# Nanobody replacements against mosquito DnaJ homolog subfamily C member 13

The target was DnaJ homolog subfamily C member 13 from *Culex pipiens*, possibly a single domain of it.

Target sequence: MASATAASAASGARENVDLECFLVTKHSWKGKYKRIFSIGSTGVSTYNLDKFDLTNRWQYNEVVSVLPNKSGNTAYEFVLNLRKDKKVDTIKLSSEYRSEILTSLLKYYKEFSDKPKHITVRTGSA

Starting nanobody: QVQLVESGGGLVQAGGSLRLSCAASGSIFGPIFRGWYRQAPGKQRELVAAILAGGRIIYADSVKGRFTLSRDNAKNTVYLQMNSLKPEDTAVYYCNVRGRRDYWGQGTQVTVSS

A model of the two together, with the target as the first chain:
Amino acid sequence: MASATAASAASGARENVDLECFLVTKHSWKGKYKRIFSIGSTGVSTYNLDKFDLTNRWQYNEVVSVLPNKSGNTAYEFVLNLRKDKKVDTIKLSSEYRSEILTSLLKYYKEFSDKPKHITVRTGSA
Amino acid sequence: QVQLVESGGGLVQAGGSLRLSCAASGSIFGPIFRGWYRQAPGKQRELVAAILAGGRIIYADSVKGRFTLSRDNAKNTVYLQMNSLKPEDTAVYYCNVRGRRDYWGQGTQVTVSS
Repeated sequence: MASATAASAASGARENVDLECFLVTKHSWKGKYKRIFSIGSTGVSTYNLDKFDLTNRWQYNEVVSVLPNKSGNTAYEFVLNLRKDKKVDTIKLSSEYRSEILTSLLKYYKEFSDKPKHITVRTGSA
Repeated sequence: QVQLVESGGGLVQAGGSLRLSCAASGSIFGPIFRGWYRQAPGKQRELVAAILAGGRIIYADSVKGRFTLSRDNAKNTVYLQMNSLKPEDTAVYYCNVRGRRDYWGQGTQVTVSS
């Protein structure tokens, strides 16, 4: 009994819970793709819209910066800079919910990051 | 075990309306998506409308302004009101809830005649 209880506690590794989700468009050289952008308890995730498969997941310690595009013609765009292993990736997204995404990401990053660091988050110019 | 039961499909003339219902038989823990997909013969399954985690509702561009997604929490039911139906809306409509598990209804046929 005591051994099983301790094993259950030890086996209760942190599991991601998706807390807020948003429709976004991912911009790549091959085209534009609709995705669900999820802000969760361990990091951020993207899912394809058609099959709802996980397409990417990053832990909060892999997020380098989240920057709105300052251009007026790209008011819904933002850039997610990520570090995984030794590679730094840049993901360009757009959403009518850009302000909410940036606000929520900063909130949950601060709440759930193990070693919070300064992360550059800007909502863009009015 | 959760089951999703769709109802409300059928045959309707172009310009008409239908209301689809999706009732869940139990609680679904932590859903990221509750909504509807559709699949016409020879085409890929596509999103129609959904309620996302956090409560936001999204619609496919092809149905915006004509379809309305709503819910009744007391009945644990999601509704899709489909107005101004077109022949291109003809498809099997599937209720889908995604969270820790992925639940699908059996599908309900909607046929819009010209």

The target site comprised strand residues Leu19 to Leu23, Ile36 and Tyr47, and loop residues Glu15 to Asp18, Leu49, Lys51, Phe52 and Tyr97. Numbering is sequential along each chain, and replacements always refer to the nanobody. All structures and binding effects are computed estimates that experiments would have to confirm.

## p.Phe33Leu + p.Gly54Phe + p.Arg56Ile

In CDR1, Phe33 rested on target Phe52. In CDR2, Gly54 grazed target Leu19, while Arg56 formed a salt bridge with Glu20 and lay against Phe22 and Tyr97. Predicted binding was weaker than for the starting design. No reliable pose emerged, leaving the cause unresolved.

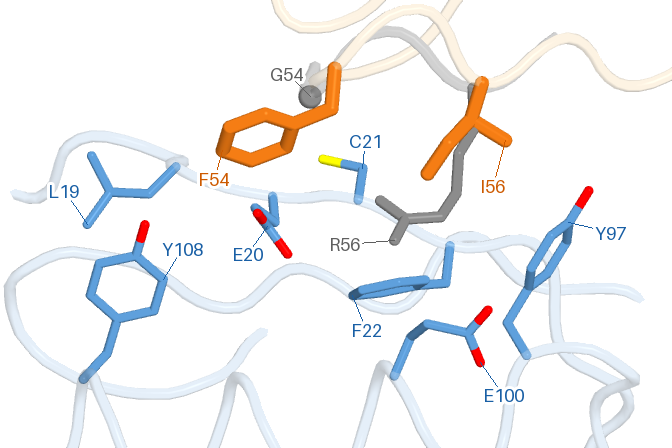
p.Arg56Ile and p.Gly54Phe near target Leu19, Glu20 and Phe22, with old side chains gray, new ones orange and target residues blue. Throughout, dashed lines are the polar contacts of just the one model drawn; the text counts only contacts that most of the models share.

## p.Phe33Tyr + p.Arg56Ser + p.Asn96Asp

Phe33 and Arg56 were replaced again, alongside CDR3 Asn96, which had no steady target contact. The variant was a much poorer predicted binder. Its placement was too uncertain to implicate any one replacement.

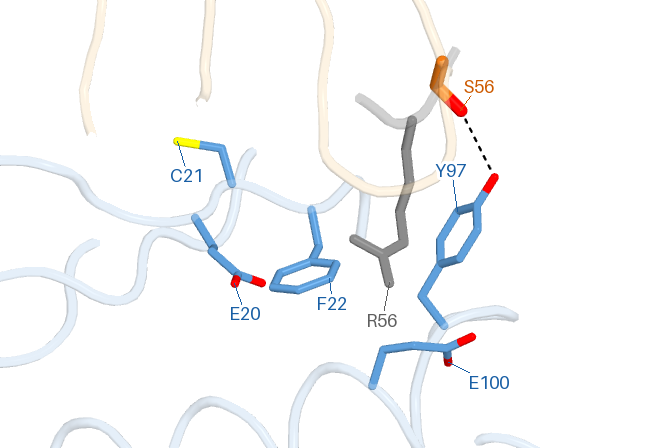
p.Arg56Ser near target Glu20, Phe22 and Tyr97.

## p.Pro31Ile

Pro31 in CDR1 made no lasting contact with the target. The modelled interaction got stronger, and this variant became the running best. Ile31 also lacked steady contacts, so any explanation is indirect; removing proline may have freed the loop backbone.

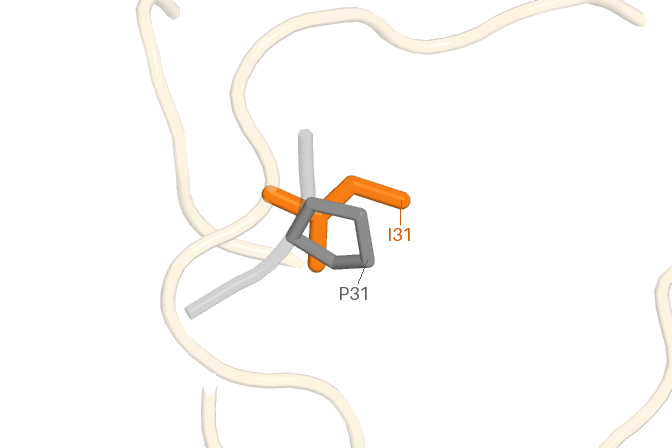
p.Pro31Ile, with no target residue close enough to draw.

## p.Ile32Tyr + p.Ala53Ile + p.Arg98Phe

Ile32 touched target Asp18, Tyr47 and Phe52, and Ala53 shared a backbone hydrogen bond with target Cys21. CDR3 Arg98 lay on target Phe52 and hydrogen-bonded to the backbone there and at Lys51. The combination was computed to be strongly unfavorable. No dependable pose was found; crowding and lost hydrogen bonds are both plausible causes.

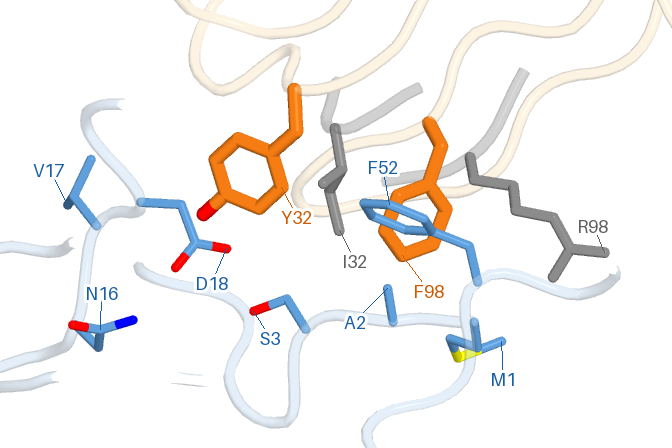
p.Arg98Phe and p.Ile32Tyr near target Val17, Asp18 and Phe52.

## p.Ala50Tyr + p.Ala53Ser + p.Arg56Gly

Within CDR2, Ala50 had no steady contact, Ala53 bonded to target Cys21, and Arg56 engaged target Glu20, Phe22 and Tyr97. Predicted binding was much stronger, and all three replacements entered the running best.

The pose shifted. Tyr50 met target Ile36 and hydrogen-bonded to the Leu49 backbone, Ser53 bonded to the Cys21 backbone, and the Gly56 backbone bonded to Tyr97. Nanobody Phe29, Ile32 and Leu52 gained target Leu19, Cys21 and Leu23, respectively. Ile32 left target Tyr47, and framework Tyr37 and Leu47 lost their interactions with target Leu49. Together, the replacements probably seated CDR2 more snugly along the target strand.

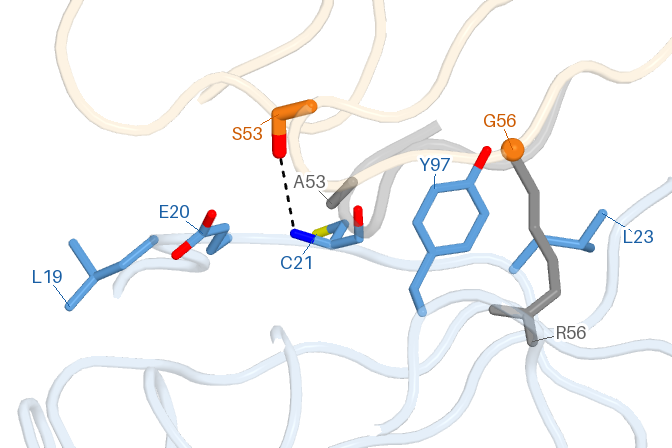
p.Arg56Gly and p.Ala53Ser near target Glu20, Cys21 and Tyr97.

## p.Ile32Thr + p.Leu52Gln + p.Ile58Val

Ile32 touched target Asp18, Cys21 and Phe52; Leu52 covered target Cys21, Phe22, Leu23 and Ile36; and Ile58 met target Leu23 and Leu49. The variant was predicted to destabilize the complex greatly. In a different pose, Thr32 had no steady partner and Val58 kept only Leu23. Gln52 touched Phe22, Leu23 and Tyr97 and bonded to the Leu23 backbone, which apparently could not offset the lost hydrophobic packing.

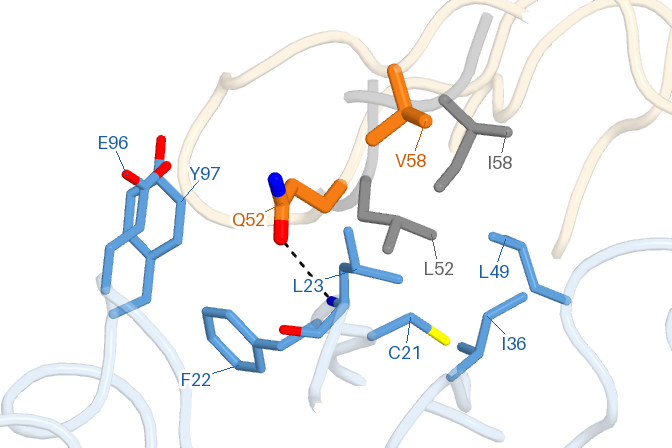
p.Leu52Gln and p.Ile58Val near target Phe22, Leu23, Ile36 and Leu49.

## p.Leu52Phe + p.Gly54Trp + p.Gly55Leu

Leu52 occupied the target's hydrophobic patch around Phe22. Gly54 and Gly55 paired backbone to backbone with target Cys21, and Gly55 also with Leu23. The modelled interaction got much weaker. No credible pose remained, perhaps because this close-fitting turn could not accommodate the combined bulk.

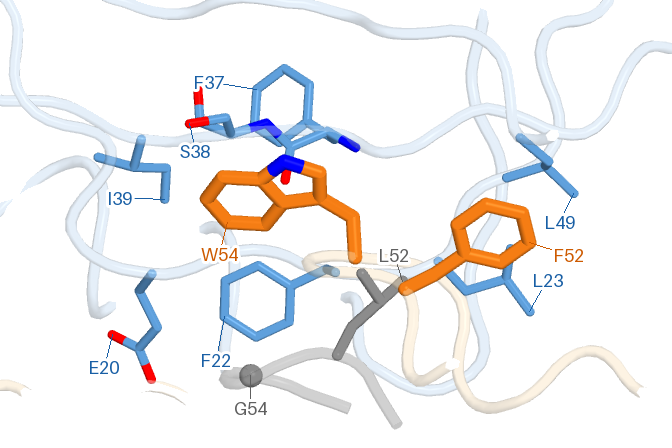
p.Gly54Trp and p.Leu52Phe near target Glu20, Phe22 and Leu23.

## p.Ile31Pro + p.Ser53Ala + p.Gly56Arg

These replacements restored starting residues while keeping Tyr50. Ile31 had brushed target Asp18 and Leu19, Ser53 bonded to Cys21, and Gly56 to Tyr97. This was a far poorer predicted binder.

In the shifted pose, Arg56 recovered its Glu20 salt bridge, Ala53 touched Asp18 and paired with the Cys21 backbone, and Phe33 reached Cys21. However, Phe29 lost target Leu19, and Ile32 lost Asp18 and Cys21. Tyr50 alone therefore seemed insufficient to sustain the earlier gain.

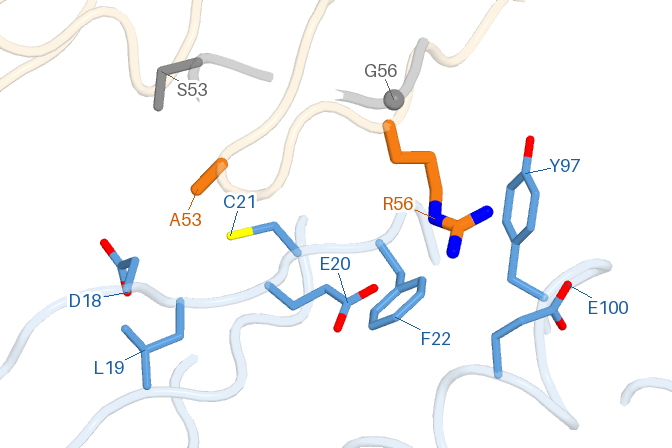
p.Gly56Arg and p.Ser53Ala near target Asp18, Glu20, Cys21 and Tyr97.

## p.Gly56Trp

The Gly56 backbone hydrogen-bonded to target Tyr97. Tryptophan was computed to be highly unfavorable, and the nanobody could not be placed reliably. In this arrangement, the position probably needed glycine's small size or backbone freedom.

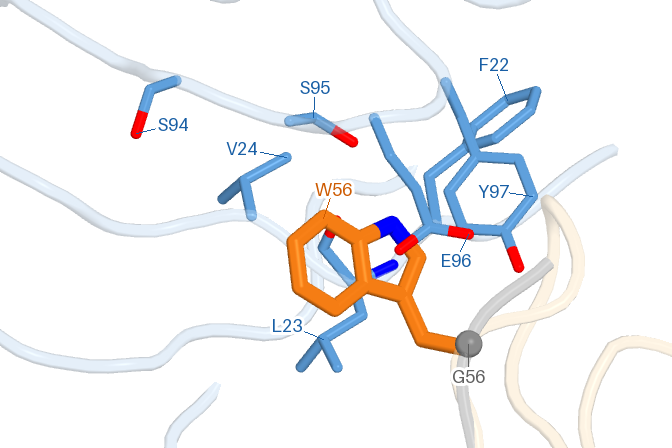
p.Gly56Trp near target Phe22, Leu23 and Tyr97.

## p.Leu52Phe

Leu52, which touched target Cys21, Phe22, Leu23 and Ile36, was now replaced alone. Predicted binding was weaker. The new ring kept Leu23 and Ile36 and reached Leu49, but left Cys21 and Phe22, while nanobody Tyr50 lost its bond to the Leu49 backbone. Shape therefore appeared to matter as well as hydrophobicity.

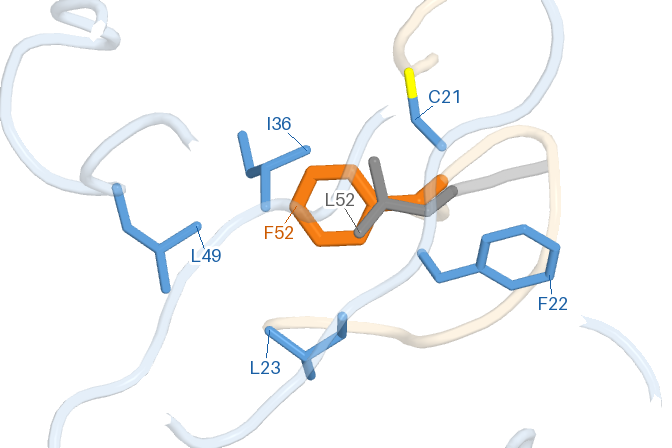
p.Leu52Phe near target Phe22, Leu23, Ile36 and Leu49.

## p.Phe33Ala + p.Arg100Lys + p.Asp102Ser

In the running best, Phe33 and CDR3 Asp102 had no steady contacts, while Arg100 leaned on target Val17. The variant was predicted to stabilize the complex and was carried forward. Lys100 formed a salt bridge with target Glu15, Ala33 touched target Phe52, and Ile32 gained target Ile36; Ser102 had no steady partner. Charge pairing and closer CDR1 packing may both have helped, though neither was tested separately.

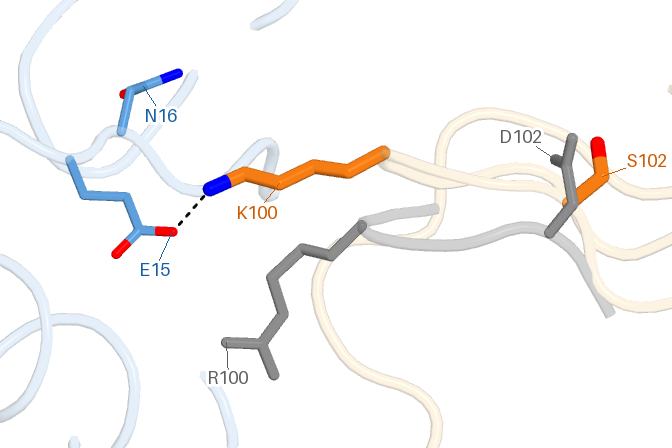
p.Arg100Lys and p.Asp102Ser with target Glu15 and Asn16.

## p.Phe29Lys + p.Gly54Arg + p.Arg98Tyr

Phe29 rested on target Val17, Gly54 paired with the target Cys21 backbone, and Arg98 lay on target Phe52. The modelled interaction got weaker. Arg54 kept the backbone bond and added a Glu20 salt bridge, and Tyr98 retained Phe52. However, Lys29 had no steady contact, and Gly55 traded its bonds to target Cys21 and Leu23 for one to Tyr97. These losses may have outweighed the new charge pair.

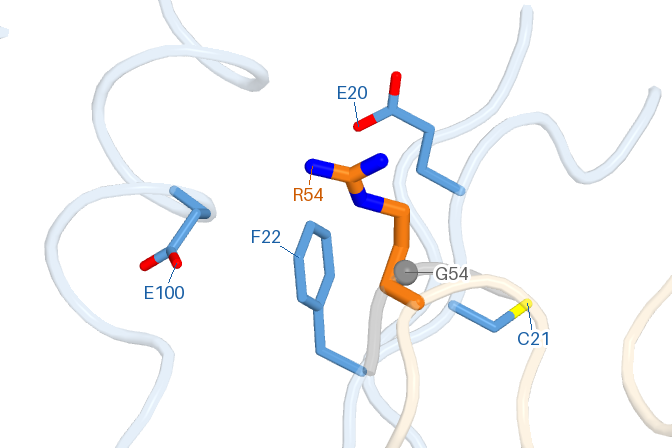
p.Gly54Arg near target Glu20, Cys21 and Phe22.

## p.Phe29Asn + p.Ser53Tyr + p.Gly55Ile

Phe29 contacted target Val17, Ser53 bonded to the target backbone at Cys21, and Gly55 did so at Cys21 and Leu23. The variant was a much poorer predicted binder. Larger residues may have obstructed the backbone pairing, but no trustworthy pose was available to show this.

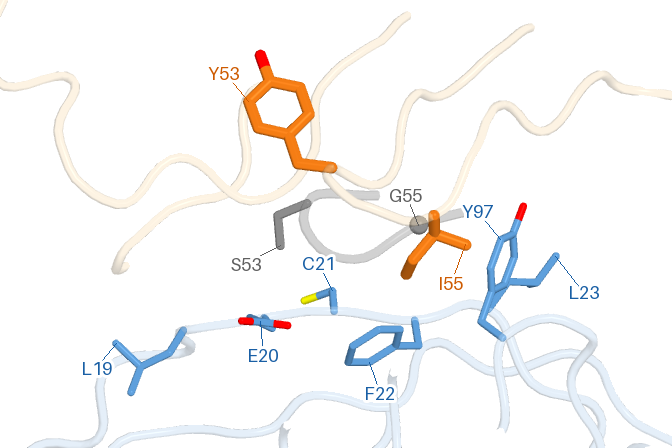
p.Gly55Ile and p.Ser53Tyr near target Leu19, Cys21 and Leu23.

## p.Ser53Ala

Ser53 hydrogen-bonded to the backbone of target Cys21. Removing just its hydroxyl was predicted to destabilize the complex severely. Ala53 only grazed Cys21, suggesting that the hydroxyl anchored the remodelled CDR2, although alanine had managed a backbone bond in other poses.

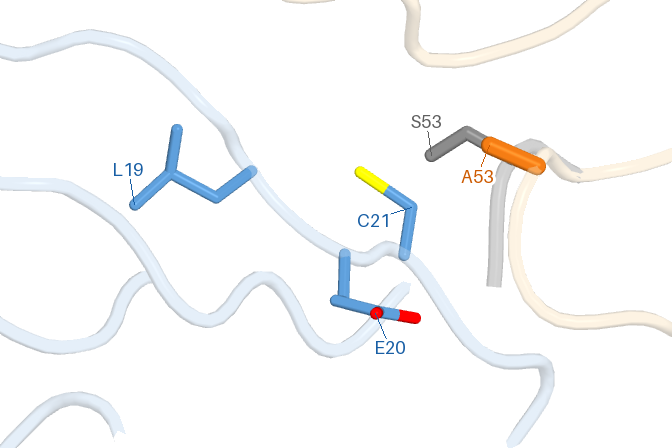
p.Ser53Ala near target Leu19, Glu20 and Cys21.

## p.Phe29Val + p.Leu52Ala + p.Gly56Pro

Phe29 touched target Val17, Leu52 covered target Phe22, Leu23 and Ile36, and Gly56 bonded to target Tyr97. Predicted binding was far weaker, with no well-defined pose. Alanine offers less hydrophobic surface, and proline stiffens the backbone and removes its amide hydrogen; either could have contributed.

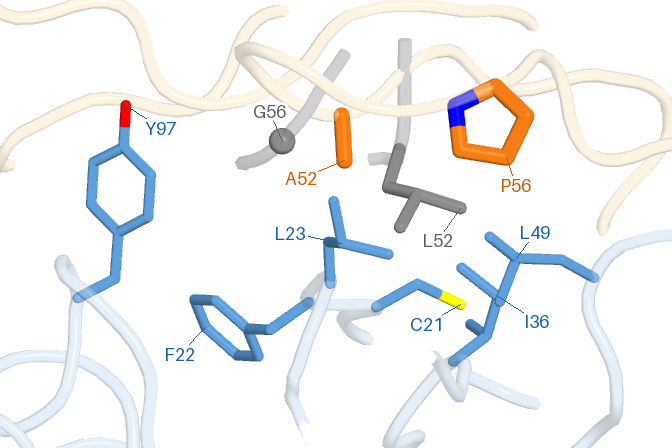
p.Leu52Ala and p.Gly56Pro near target Phe22, Ile36 and Tyr97.

## p.Gly30Ser

Gly30 in CDR1 lightly touched target Val17 and Asp18. Serine was computed to be unfavorable. It skimmed the same residues and Leu19, while nanobody Ile32 lost target Ile36, possibly through a small rearrangement of the loop.

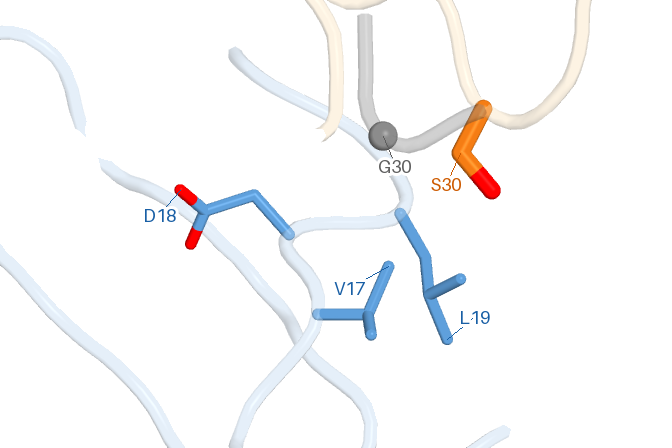
p.Gly30Ser near target Val17, Asp18 and Leu19.

## Final design and target preferences

The best design overall carried p.Pro31Ile + p.Phe33Ala + p.Ala50Tyr + p.Ala53Ser + p.Arg56Gly + p.Arg100Lys + p.Asp102Ser. It was a much better predicted binder than the start, with a confidently modelled interface.

Final nanobody: QVQLVESGGGLVQAGGSLRLSCAASGSIFGIIARGWYRQAPGKQRELVAYILSGGGIIYADSVKGRFTLSRDNAKNTVYLQMNSLKPEDTAVYYCNVRGKRSYWGQGTQVTVSS

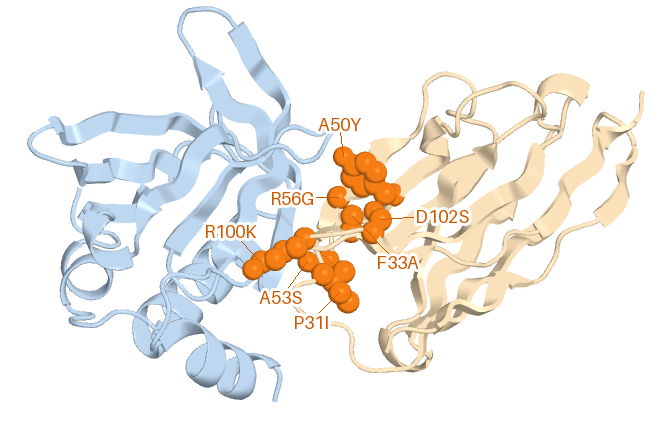
The final complex, with the target pale blue, the nanobody pale orange and side chains differing from the start as orange spheres.

The predictions favored a compact CDR2 turn, with Ser53, Gly54 and Gly55 hydrogen-bonded to the target backbone at Cys21 and Leu23, and Gly56 to target Tyr97. Beside it, they favored aliphatic packing: Leu52 on target Phe22, Leu23 and Ile36, Ile58 on Leu23 and Leu49, and Ile32 on Asp18, Cys21, Ile36 and Phe52. Tyr50 bonded to the target Leu49 backbone and joined Ala33 and Arg98 against target Phe52. At the edge, Phe29 covered target Val17 and positively charged Lys100 paired with Glu15.

Single replacements supported keeping Gly30, Ile31, Leu52, Ser53 and Gly56; other preferences rested on contacts and combined changes. The predictions argued against losing the Ser53 hydroxyl, adding bulk to the glycine turn, placing phenylalanine at nanobody position 52, or gaining a salt bridge to target Glu20 at the expense of backbone pairing and hydrophobic fit.